The binder covers a largely helical face of an HTH LuxR-type domain-containing protein from Bradyrhizobium, where charged and polar side chains lie beside a hydrophobic patch. All structures and effects described here come from computing and comparing modelled interfaces, and none is measured.

Target: MSPREKRLLRRLAQGKTDRKIAAEIGGRQDQIALQRHRLIERLQIRSQEQLEALAEEFAGWPERTGDGKPESGRRQP

Starting nanobody: QVQLQESGGGLVQAGGSLRLSCAVSGIIFSTLDMYWYRQAPGKQRELVAIIYNDGDINYADSAKGRFTISRDNTKNTVYLQMDNLKPEDTAVYYCNASRGVSLYWGQGTQVTVSS

Backbone model:
């Protein structure tokens, strides 16, 4: 997974829009939309839970602790 | 469950127009970002247009000035108005809905532009 794909994966896990992702990592919104679509299909992501697991494993997300910031990172069940 | 159903494709002469529709059911339409993609034989699927749930619109360069995306939240439908069609617009056109990582695809509608 490329550095750009890792940055994209983290922001997808955070629930960010294509507009906000483009502003944060560069590119046009339509490019981000296509890259997001390709990444979701390539990694076979079918749920938010799967996305978060992949981000945790491959993209260094979340940085939150289990007692810290439930609204800004992985949610507790 | 969630269904996307495209319509409006067909055979049209170069210079003509078509209006594609994609009706969505089984999900709250107003929360969806809606996309049109197309895929010509032997080519990769390409993005044509996006209309986000907040009404923001983006077009791929190939669509600018000729195609117009719109949505009607009361009818749970997204549209693609295609004007001044060219033979290179011949493709299967796919509707896609997105909410987060949830992607939903229609089966596609064939558009054929004859010279």
């Amino acid at each position: 997974m490329s550095p750009r794909e890792k940055r994209l994966l983290r922001r997808l896990a955070q629930g960010k829009t294509d507009r906000k992702i483009a502003a944060e990592i560069g590119g046009r919104q339509d490019q981000i939309a296509l890259q997001r679509h390709r990444l979701i299909e390539r990694l076979q992501i079918r749920s938010q839970e799967q996305l978060e697991a992949l981000a945790e494993e491959f993209a260094g997300w979340p940085e939150r602790t289990g007692d810290g910031k439930p609204e800004s990172g992985r949610r507790q069940p | 469950q969630v269904q996307l159903q495209e319509s409006g494709g067909g055979l049209v002469q170069a210079g003509g127009s078509l209006r594609l529709s994609c009706a969505v059911s089984g999900i709250i339409f107003s929360t969806l970002d809606m996309y049109w993609y197309r895929q010509a034989p032997g080519k990769q699927r390409e993005l044509v247009a996006i209309i986000y749930n907040d009404g923001d619109i983006n077009y791929a360069d190939s669509a600018k000035g000729r195609f117009t995306i719109s949505r009607d939240n009361t009818k749970n439908t997204v549209y693609l108005q295609m004007d001044n069609l060219k033979p290179e617009d011949t493709a299967v056109y796919y509707c896609n809905a997105s909410r987060g990582v949830s992607l939903y695809w229609g089966q596609g509608t064939q558009v054929t532009v004859s010279s």

Residues are numbered sequentially along each chain, not by an antibody scheme. The nanobody's CDR2 lies against target Asp18, Gln29 and Asp30. CDR1 and the framework meet target Arg36, His37 and Glu41, while CDR3 reaches from Arg36 to the patch around Ile40, Ile45 and Leu51. Each trial makes substitutions in the parent, the best binder so far, and is compared with it.

Trial 1 combines Asp56→Leu in CDR2 with Ser102→Lys in CDR3. Asp56 hydrogen-bonds to target Gln29, and Ser102 has no stable partner. The modelled interface improves, and this variant becomes the parent. Leu56 makes no lasting contact and Lys102 only grazes target Arg46, but binder Tyr37 gains packing on target Leu34, and binder Asn58 a hydrogen bond to the Asp30 backbone. The benefit may be indirect, and neither substitution can be credited alone.

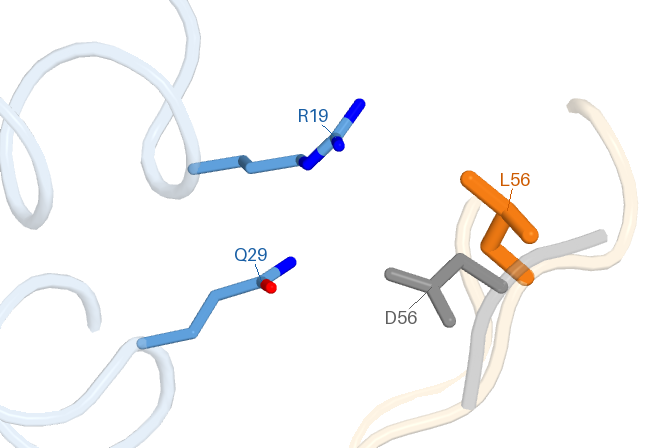
Asp56→Leu near target Arg19 and Gln29, with the old side chain in gray, the new one in orange and target residues in blue. Each close-up shows one of several predicted models, with close polar atoms joined by dashes; the text goes by what most predictions agree on, which may be fewer bonds.

Trial 2 makes Tyr52→Val, Asn58→Arg and Asn96→Glu. Tyr52 hydrogen-bonds to target Asp18 and Gln29, Asn58 contacts Gln29 and the Asp30 backbone, and Asn96 in CDR3 brushes His37. The result is a large predicted loss. Arg58 forms a salt bridge with target Asp30 and Glu96 hydrogen-bonds to His37, but the pose shifts. Val52 lacks tyrosine's hydrogen bonds, Arg58 nears the like-charged target Arg28, and binder Asp61 loses its salt bridge to that arginine. These costs probably outweigh the new pairings.

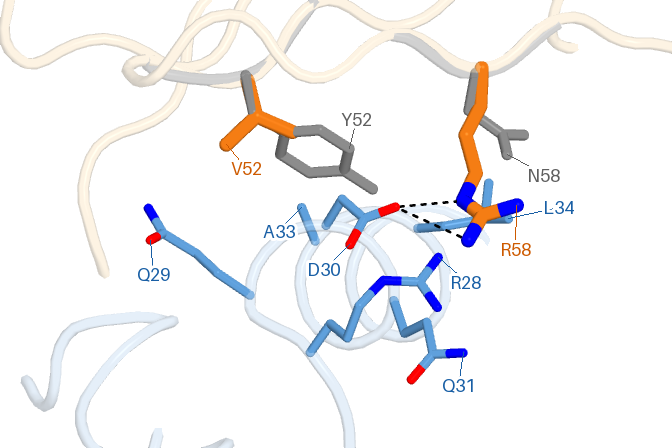
Asn58→Arg and Tyr52→Val near target Arg28, Gln29 and Asp30, with the parent laid onto the new pose.

Trial 3 pairs Tyr35→Ser in CDR1 with Ser98→Lys in CDR3. Tyr35 hydrogen-bonds to target Arg36 and rests on His37, and Ser98 lightly touches both. Predicted affinity is far lower, and no reliable pose emerges. Losing the ring and placing a positive charge beside Arg36 could each be responsible.

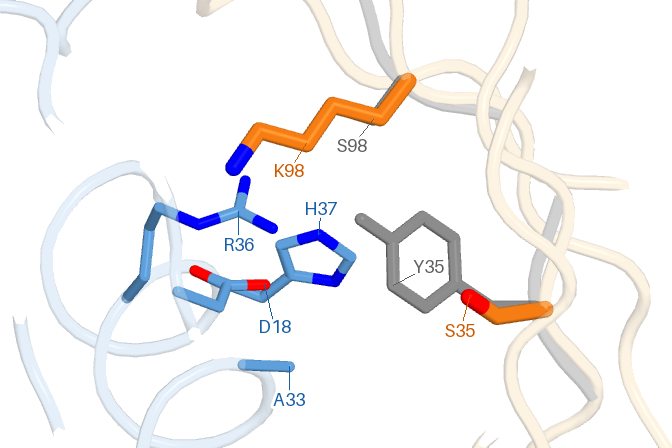
Tyr35→Ser and Ser98→Lys near target Arg36 and His37, overlaid on the parent's pose.

Trial 4 tests Leu103→Lys, at a CDR3 residue that lies against target His37, Ile40 and Glu41. The modelled interface deteriorates sharply, leaving the binder's placement uncertain. Although lysine might pair with Glu41, the site seems to need leucine's compact hydrophobic shape.

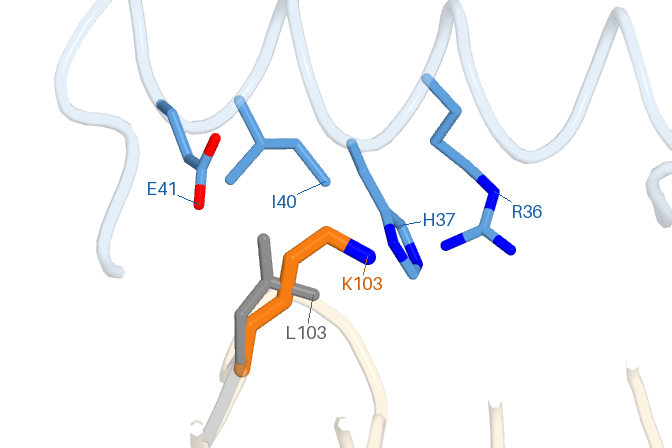
Leu103→Lys near target His37, Ile40 and Glu41, overlaid on the parent's pose.

Trial 5 alters CDR3 with Asn96→Gly, Val101→Thr and Lys102→Arg. Asn96 and Lys102 make only light contact, whereas Val101 nestles among target Ile40, Ile45, Arg46, Ser47 and Leu51. The combination is predicted to weaken binding greatly and yields no dependable pose. Threonine may bring a hydroxyl into a mostly nonpolar spot, and glycine may loosen the base of the loop.

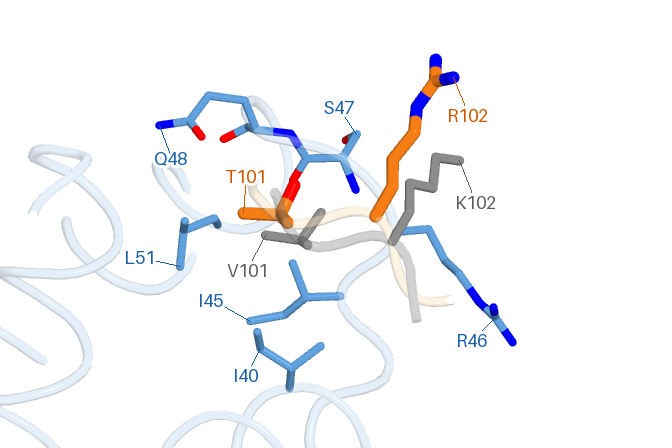
Val101→Thr and Lys102→Arg near target Ile40, Ile45, Arg46 and Leu51.

Trial 6 makes Ile50→Leu in CDR2, where isoleucine skims target Asp30 and Ala33. Predicted affinity is lower. Leucine skims the same residues, so the contacts do not explain the difference.

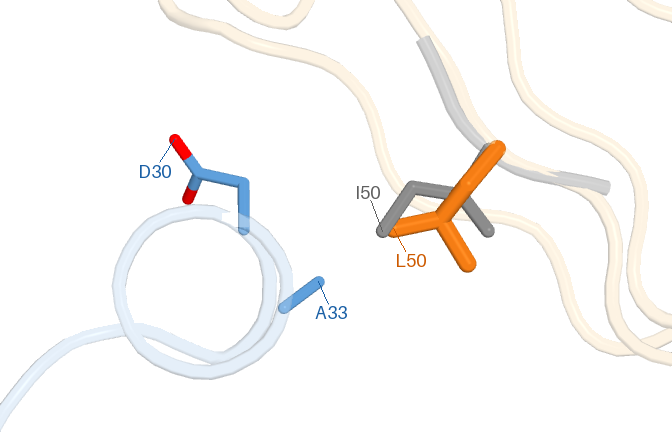
Ile50→Leu beside target Asp30 and Ala33.

Trial 7 joins Ile28→Thr and Thr31→Ile in CDR1 with Lys102→Ser. Of the old residues, only Lys102 touches the target, faintly, at Arg46. A large predicted loss follows, without a trustworthy pose. The contacts offer little explanation, though the CDR1 changes might alter that loop's shape.

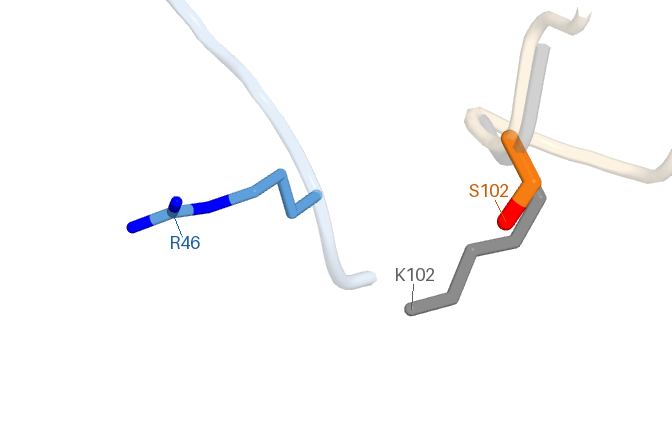
Lys102→Ser near target Arg46.

Trial 8 introduces Asn53→Ser and Asn58→Tyr in CDR2. Asn53 has no regular partner, while Asn58 lies on target Gln29 and bonds to the Asp30 backbone. The modelled interface deteriorates. Tyr58 keeps those contacts and adds packing and hydrogen bonding with Asp30, but binder Tyr52 loses its bond to target Asp18, and binder Asp61 its salt bridge to Arg28. The larger ring may gain contacts at its neighbours' expense.

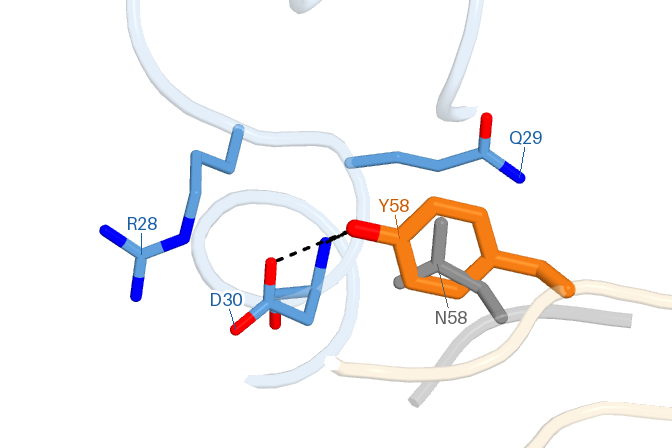
Asn58→Tyr beside target Arg28, Gln29 and Asp30.

Trial 9 applies Tyr35→Gln, Asn58→Tyr and Ser98→Ile. Tyr35 and Ser98 face target Arg36 and His37, and Asn58 faces Gln29 and Asp30. Predicted affinity falls steeply, and the binder finds no convincing position. Tyr58 still allowed a pose in trial 8, so suspicion falls on the lost ring at 35 or on a hydrophobic residue at 98 in polar surroundings.

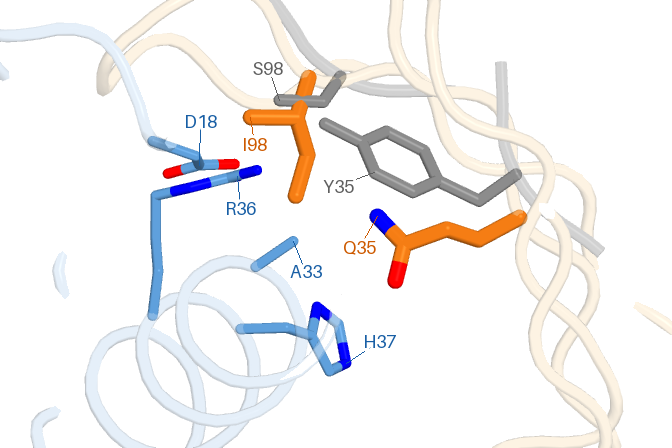
Tyr35→Gln and Ser98→Ile near target Arg36 and His37.

Trial 10 couples Tyr35→Glu with Val101→Ile. Tyr35 engages target Arg36 and His37, and Val101 sits in the hydrophobic patch. The outcome is a predicted loss. Glu35 forms a salt bridge with Arg36 and bonds to His37, but Ile101 no longer contacts target Ile45 or Arg46, and binder Tyr37, Asn58 and Asp61 also lose contacts. A favorable charge pair apparently cannot offset a poorer overall fit.

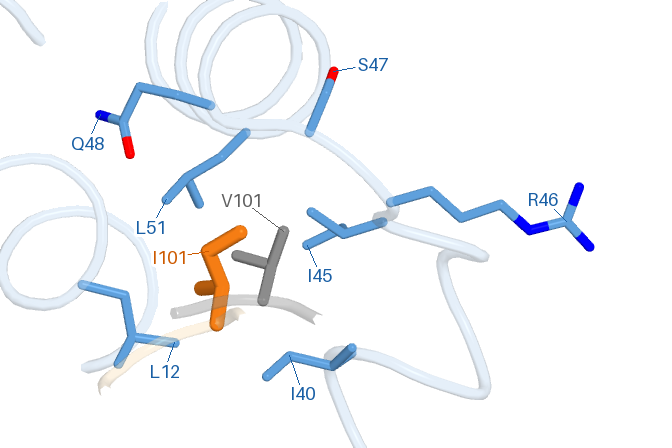
Val101→Ile among target Ile40, Ile45, Ser47 and Leu51.

Trial 11 makes Gly100→Leu, at a CDR3 residue just touching target Arg36. This is predicted to weaken binding. Leucine adds no firmer contact, while binder Val101 loses its packing on target Arg46, and binder Tyr37 on Leu34. Glycine's backbone freedom may help seat the loop.

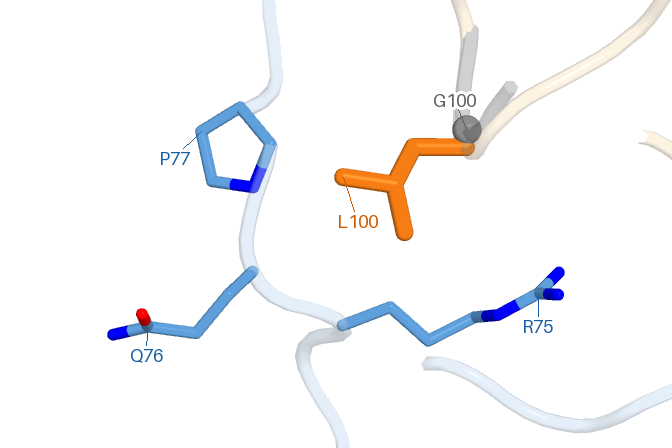
Gly100→Leu with target Arg75, Gln76 and Pro77.

Trial 12 combines Ile50→Asn, Ser98→Glu and Leu103→Tyr. Ile50 brushes target Asp30 and Ala33, Ser98 brushes Arg36 and His37, and Leu103 rests on His37, Ile40 and Glu41. The modelled interface deteriorates severely, with no reliable pose. Positions 50 and 103 have both proved sensitive to single substitutions, making them likely contributors.

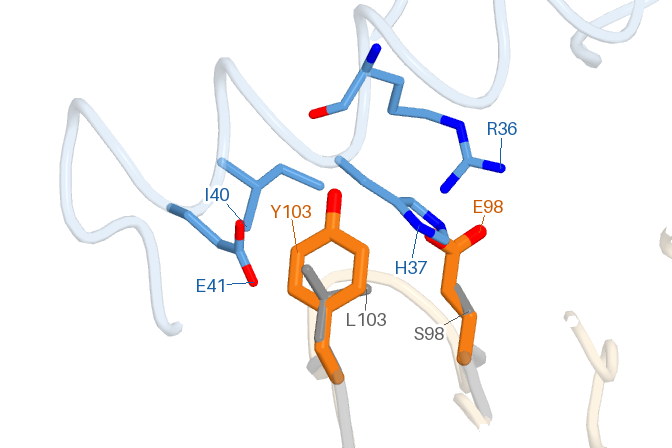
Leu103→Tyr and Ser98→Glu near target Arg36, His37, Ile40 and Glu41, overlaid on the parent's pose.

Trial 13 makes Tyr59→Phe, Val101→Thr and Leu103→Tyr. Tyr59 in CDR2 grazes target Asp30, while Val101 and Leu103 share Ile40 as a partner. Predicted affinity is much lower, and the docking is uncertain. Adding polarity and bulk over the hydrophobic patch is a plausible cause.

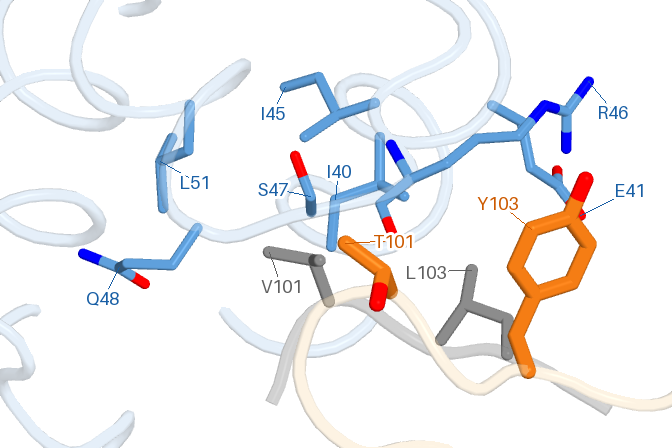
Val101→Thr and Leu103→Tyr near target Ile40, Glu41, Ile45 and Leu51, overlaid on the parent's pose.

Trial 14 pairs Tyr52→Leu with Asn58→Tyr, replacing residues that hydrogen-bond to target Asp18, Gln29 and the Asp30 backbone. The predicted loss is large, and no credible pose remains. Leucine, like valine earlier, cannot supply tyrosine's hydrogen bonds, which probably compounds any cost of Tyr58.

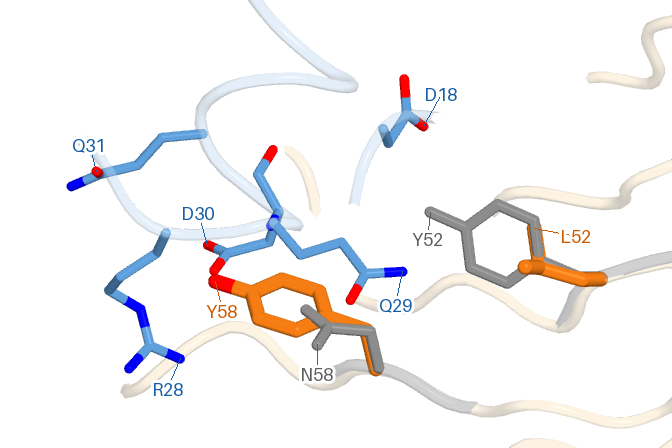
Tyr52→Leu and Asn58→Tyr near target Asp18, Gln29 and Asp30, overlaid on the parent's pose.

Trial 15 tests Ile50→Met, at the light contact with target Asp30 and Ala33. It is predicted to weaken binding greatly. Methionine packs on Ala33, but binder Asn58 loses its bond to the Asp30 backbone. Since leucine also falls short, isoleucine's rigid branching next to the backbone may hold this region in shape.

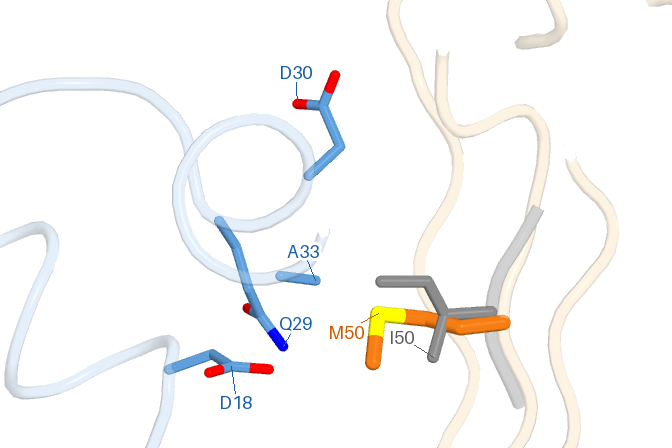
Ile50→Met near target Gln29, Asp30 and Ala33.

Trial 16 brings together Tyr52→Leu, Asn96→His and Val101→Pro. The old residues meet target Asp18 and Gln29, His37, and the hydrophobic patch, respectively. The modelled interface deteriorates drastically, and the binder cannot be placed with confidence. Removing the tyrosine and constraining CDR3 with proline may disturb both ends of the site.

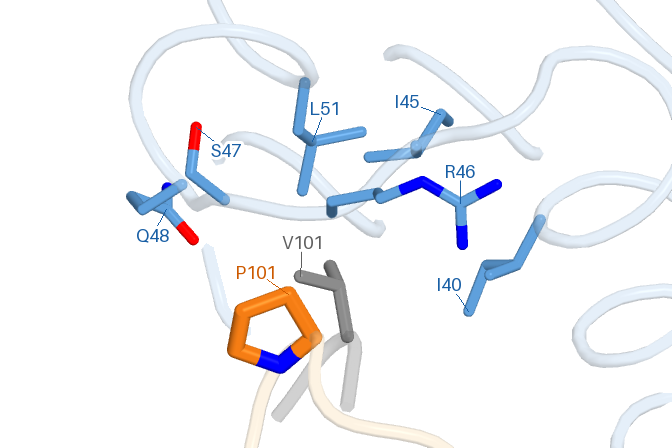
Val101→Pro near target Ile40, Ile45 and Leu51, overlaid on the parent's pose.

Trial 17 makes Asn58→Lys, where asparagine lies on target Gln29 and bonds to the Asp30 backbone. Predicted affinity drops. Lysine keeps the Gln29 packing but loses the hydrogen bond and forms no salt bridge with Asp30. As with arginine and tyrosine, a larger side chain seems to fit less well than the short amide.

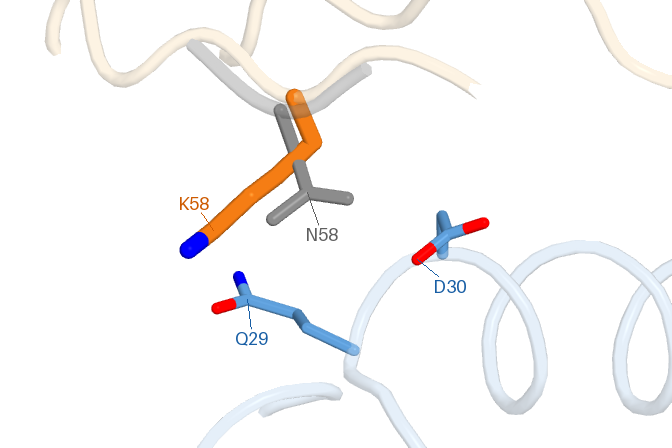
Asn58→Lys beside target Gln29 and Asp30.

Trial 18 tests Ser98→Glu, where serine lightly touches target Arg36 and His37. The result is a predicted gain, and the variant becomes the parent. Glu98 forms salt bridges with target Arg36 and Arg74 and hydrogen-bonds to His37, although binder Val101 loses its packing on Ile40. Glutamate's reach and negative charge probably suit this basic spot. The loss in trial 12 therefore likely arose from the accompanying substitutions.

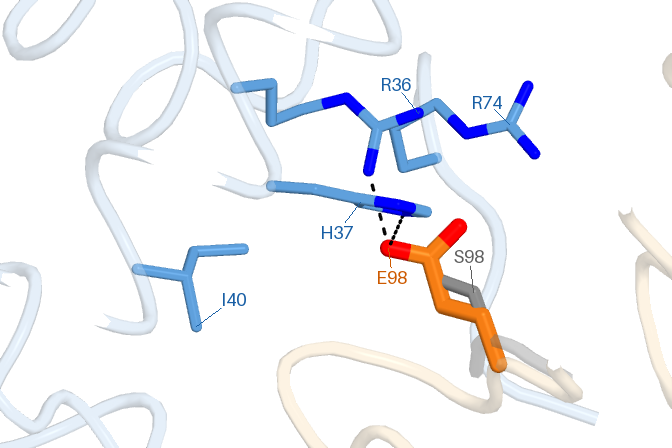
Ser98→Glu with target Arg36, His37, Ile40 and Arg74.

Trial 19 combines Thr31→Met, Leu56→Asp and Tyr59→Phe. Thr31 and Leu56 have no stable target partner, and Tyr59 grazes Asp30. The modelled interface improves, and all three are carried forward. Met31 makes no lasting contact, Asp56 brushes target Gln29, Phe59 still grazes Asp30, and binder Leu47 gains packing on target Leu34. These small shifts do not reveal which substitution helps, but the return to aspartate suggests that Leu56 is dispensable.

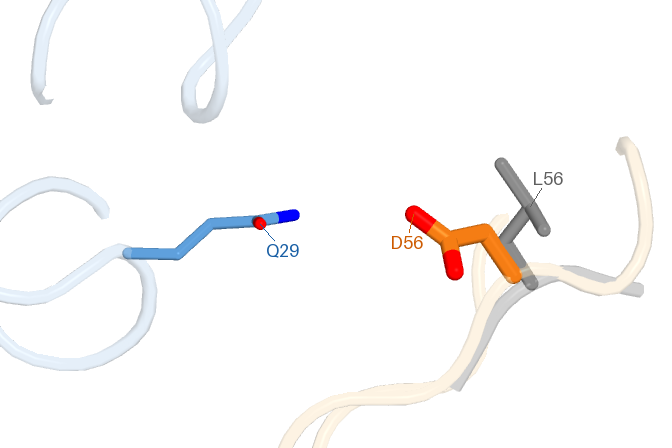
Leu56→Asp near target Gln29.

The trial 19 variant is the best overall, with a confidently modelled interface and a large predicted gain over the start. It carries Thr31→Met, Tyr59→Phe, Ser98→Glu and Ser102→Lys, of which only Glu98 has a benefit isolated by a single substitution. Its salt bridge to target Arg36 persists, while the one to Arg74 does not.

Final nanobody: QVQLQESGGGLVQAGGSLRLSCAVSGIIFSMLDMYWYRQAPGKQRELVAIIYNDGDINFADSAKGRFTISRDNTKNTVYLQMDNLKPEDTAVYYCNAERGVKLYWGQGTQVTVSS

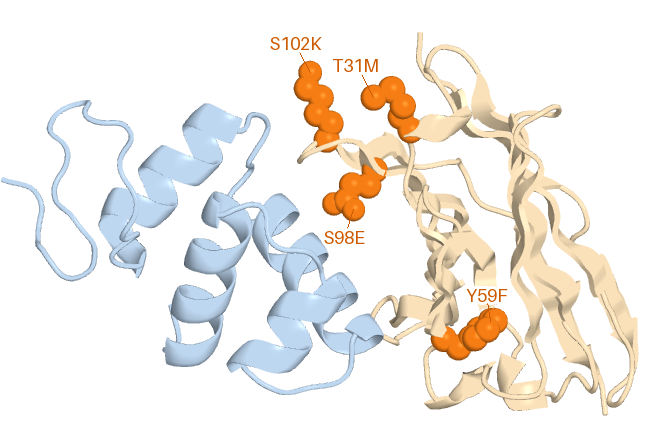
The final complex, with the target in pale blue, the binder in pale orange and side chains that differ from the start as orange spheres.

Against this target, the predictions favor an acidic residue at binder position 98 facing Arg36 and His37, with Tyr35 kept beside it. They favor compact hydrophobic residues in CDR3, with Val101 by target Ile45 and Leu103 on His37 and Ile40, preceded by a flexible Gly100. In CDR2 they favor Ile50 for shape, Tyr52 for hydrogen bonds to target Asp18 and Gln29, and the small Asn58 against the Asp30 backbone. The framework, never varied here, completes the modelled interface: Tyr37 and Leu47 cover target Leu34, Arg45 and Trp105 engage Glu41, and Asp61 pairs with Arg28. The predictions disfavor lysine at 103, larger residues at 58 and replacements for Ile50 or Gly100. On evidence from combined substitutions only, they also disfavor losing either tyrosine at 35 or 52, a positive charge at 98, and polar or larger residues at 101. A new contact tends to help only when the surrounding fit survives.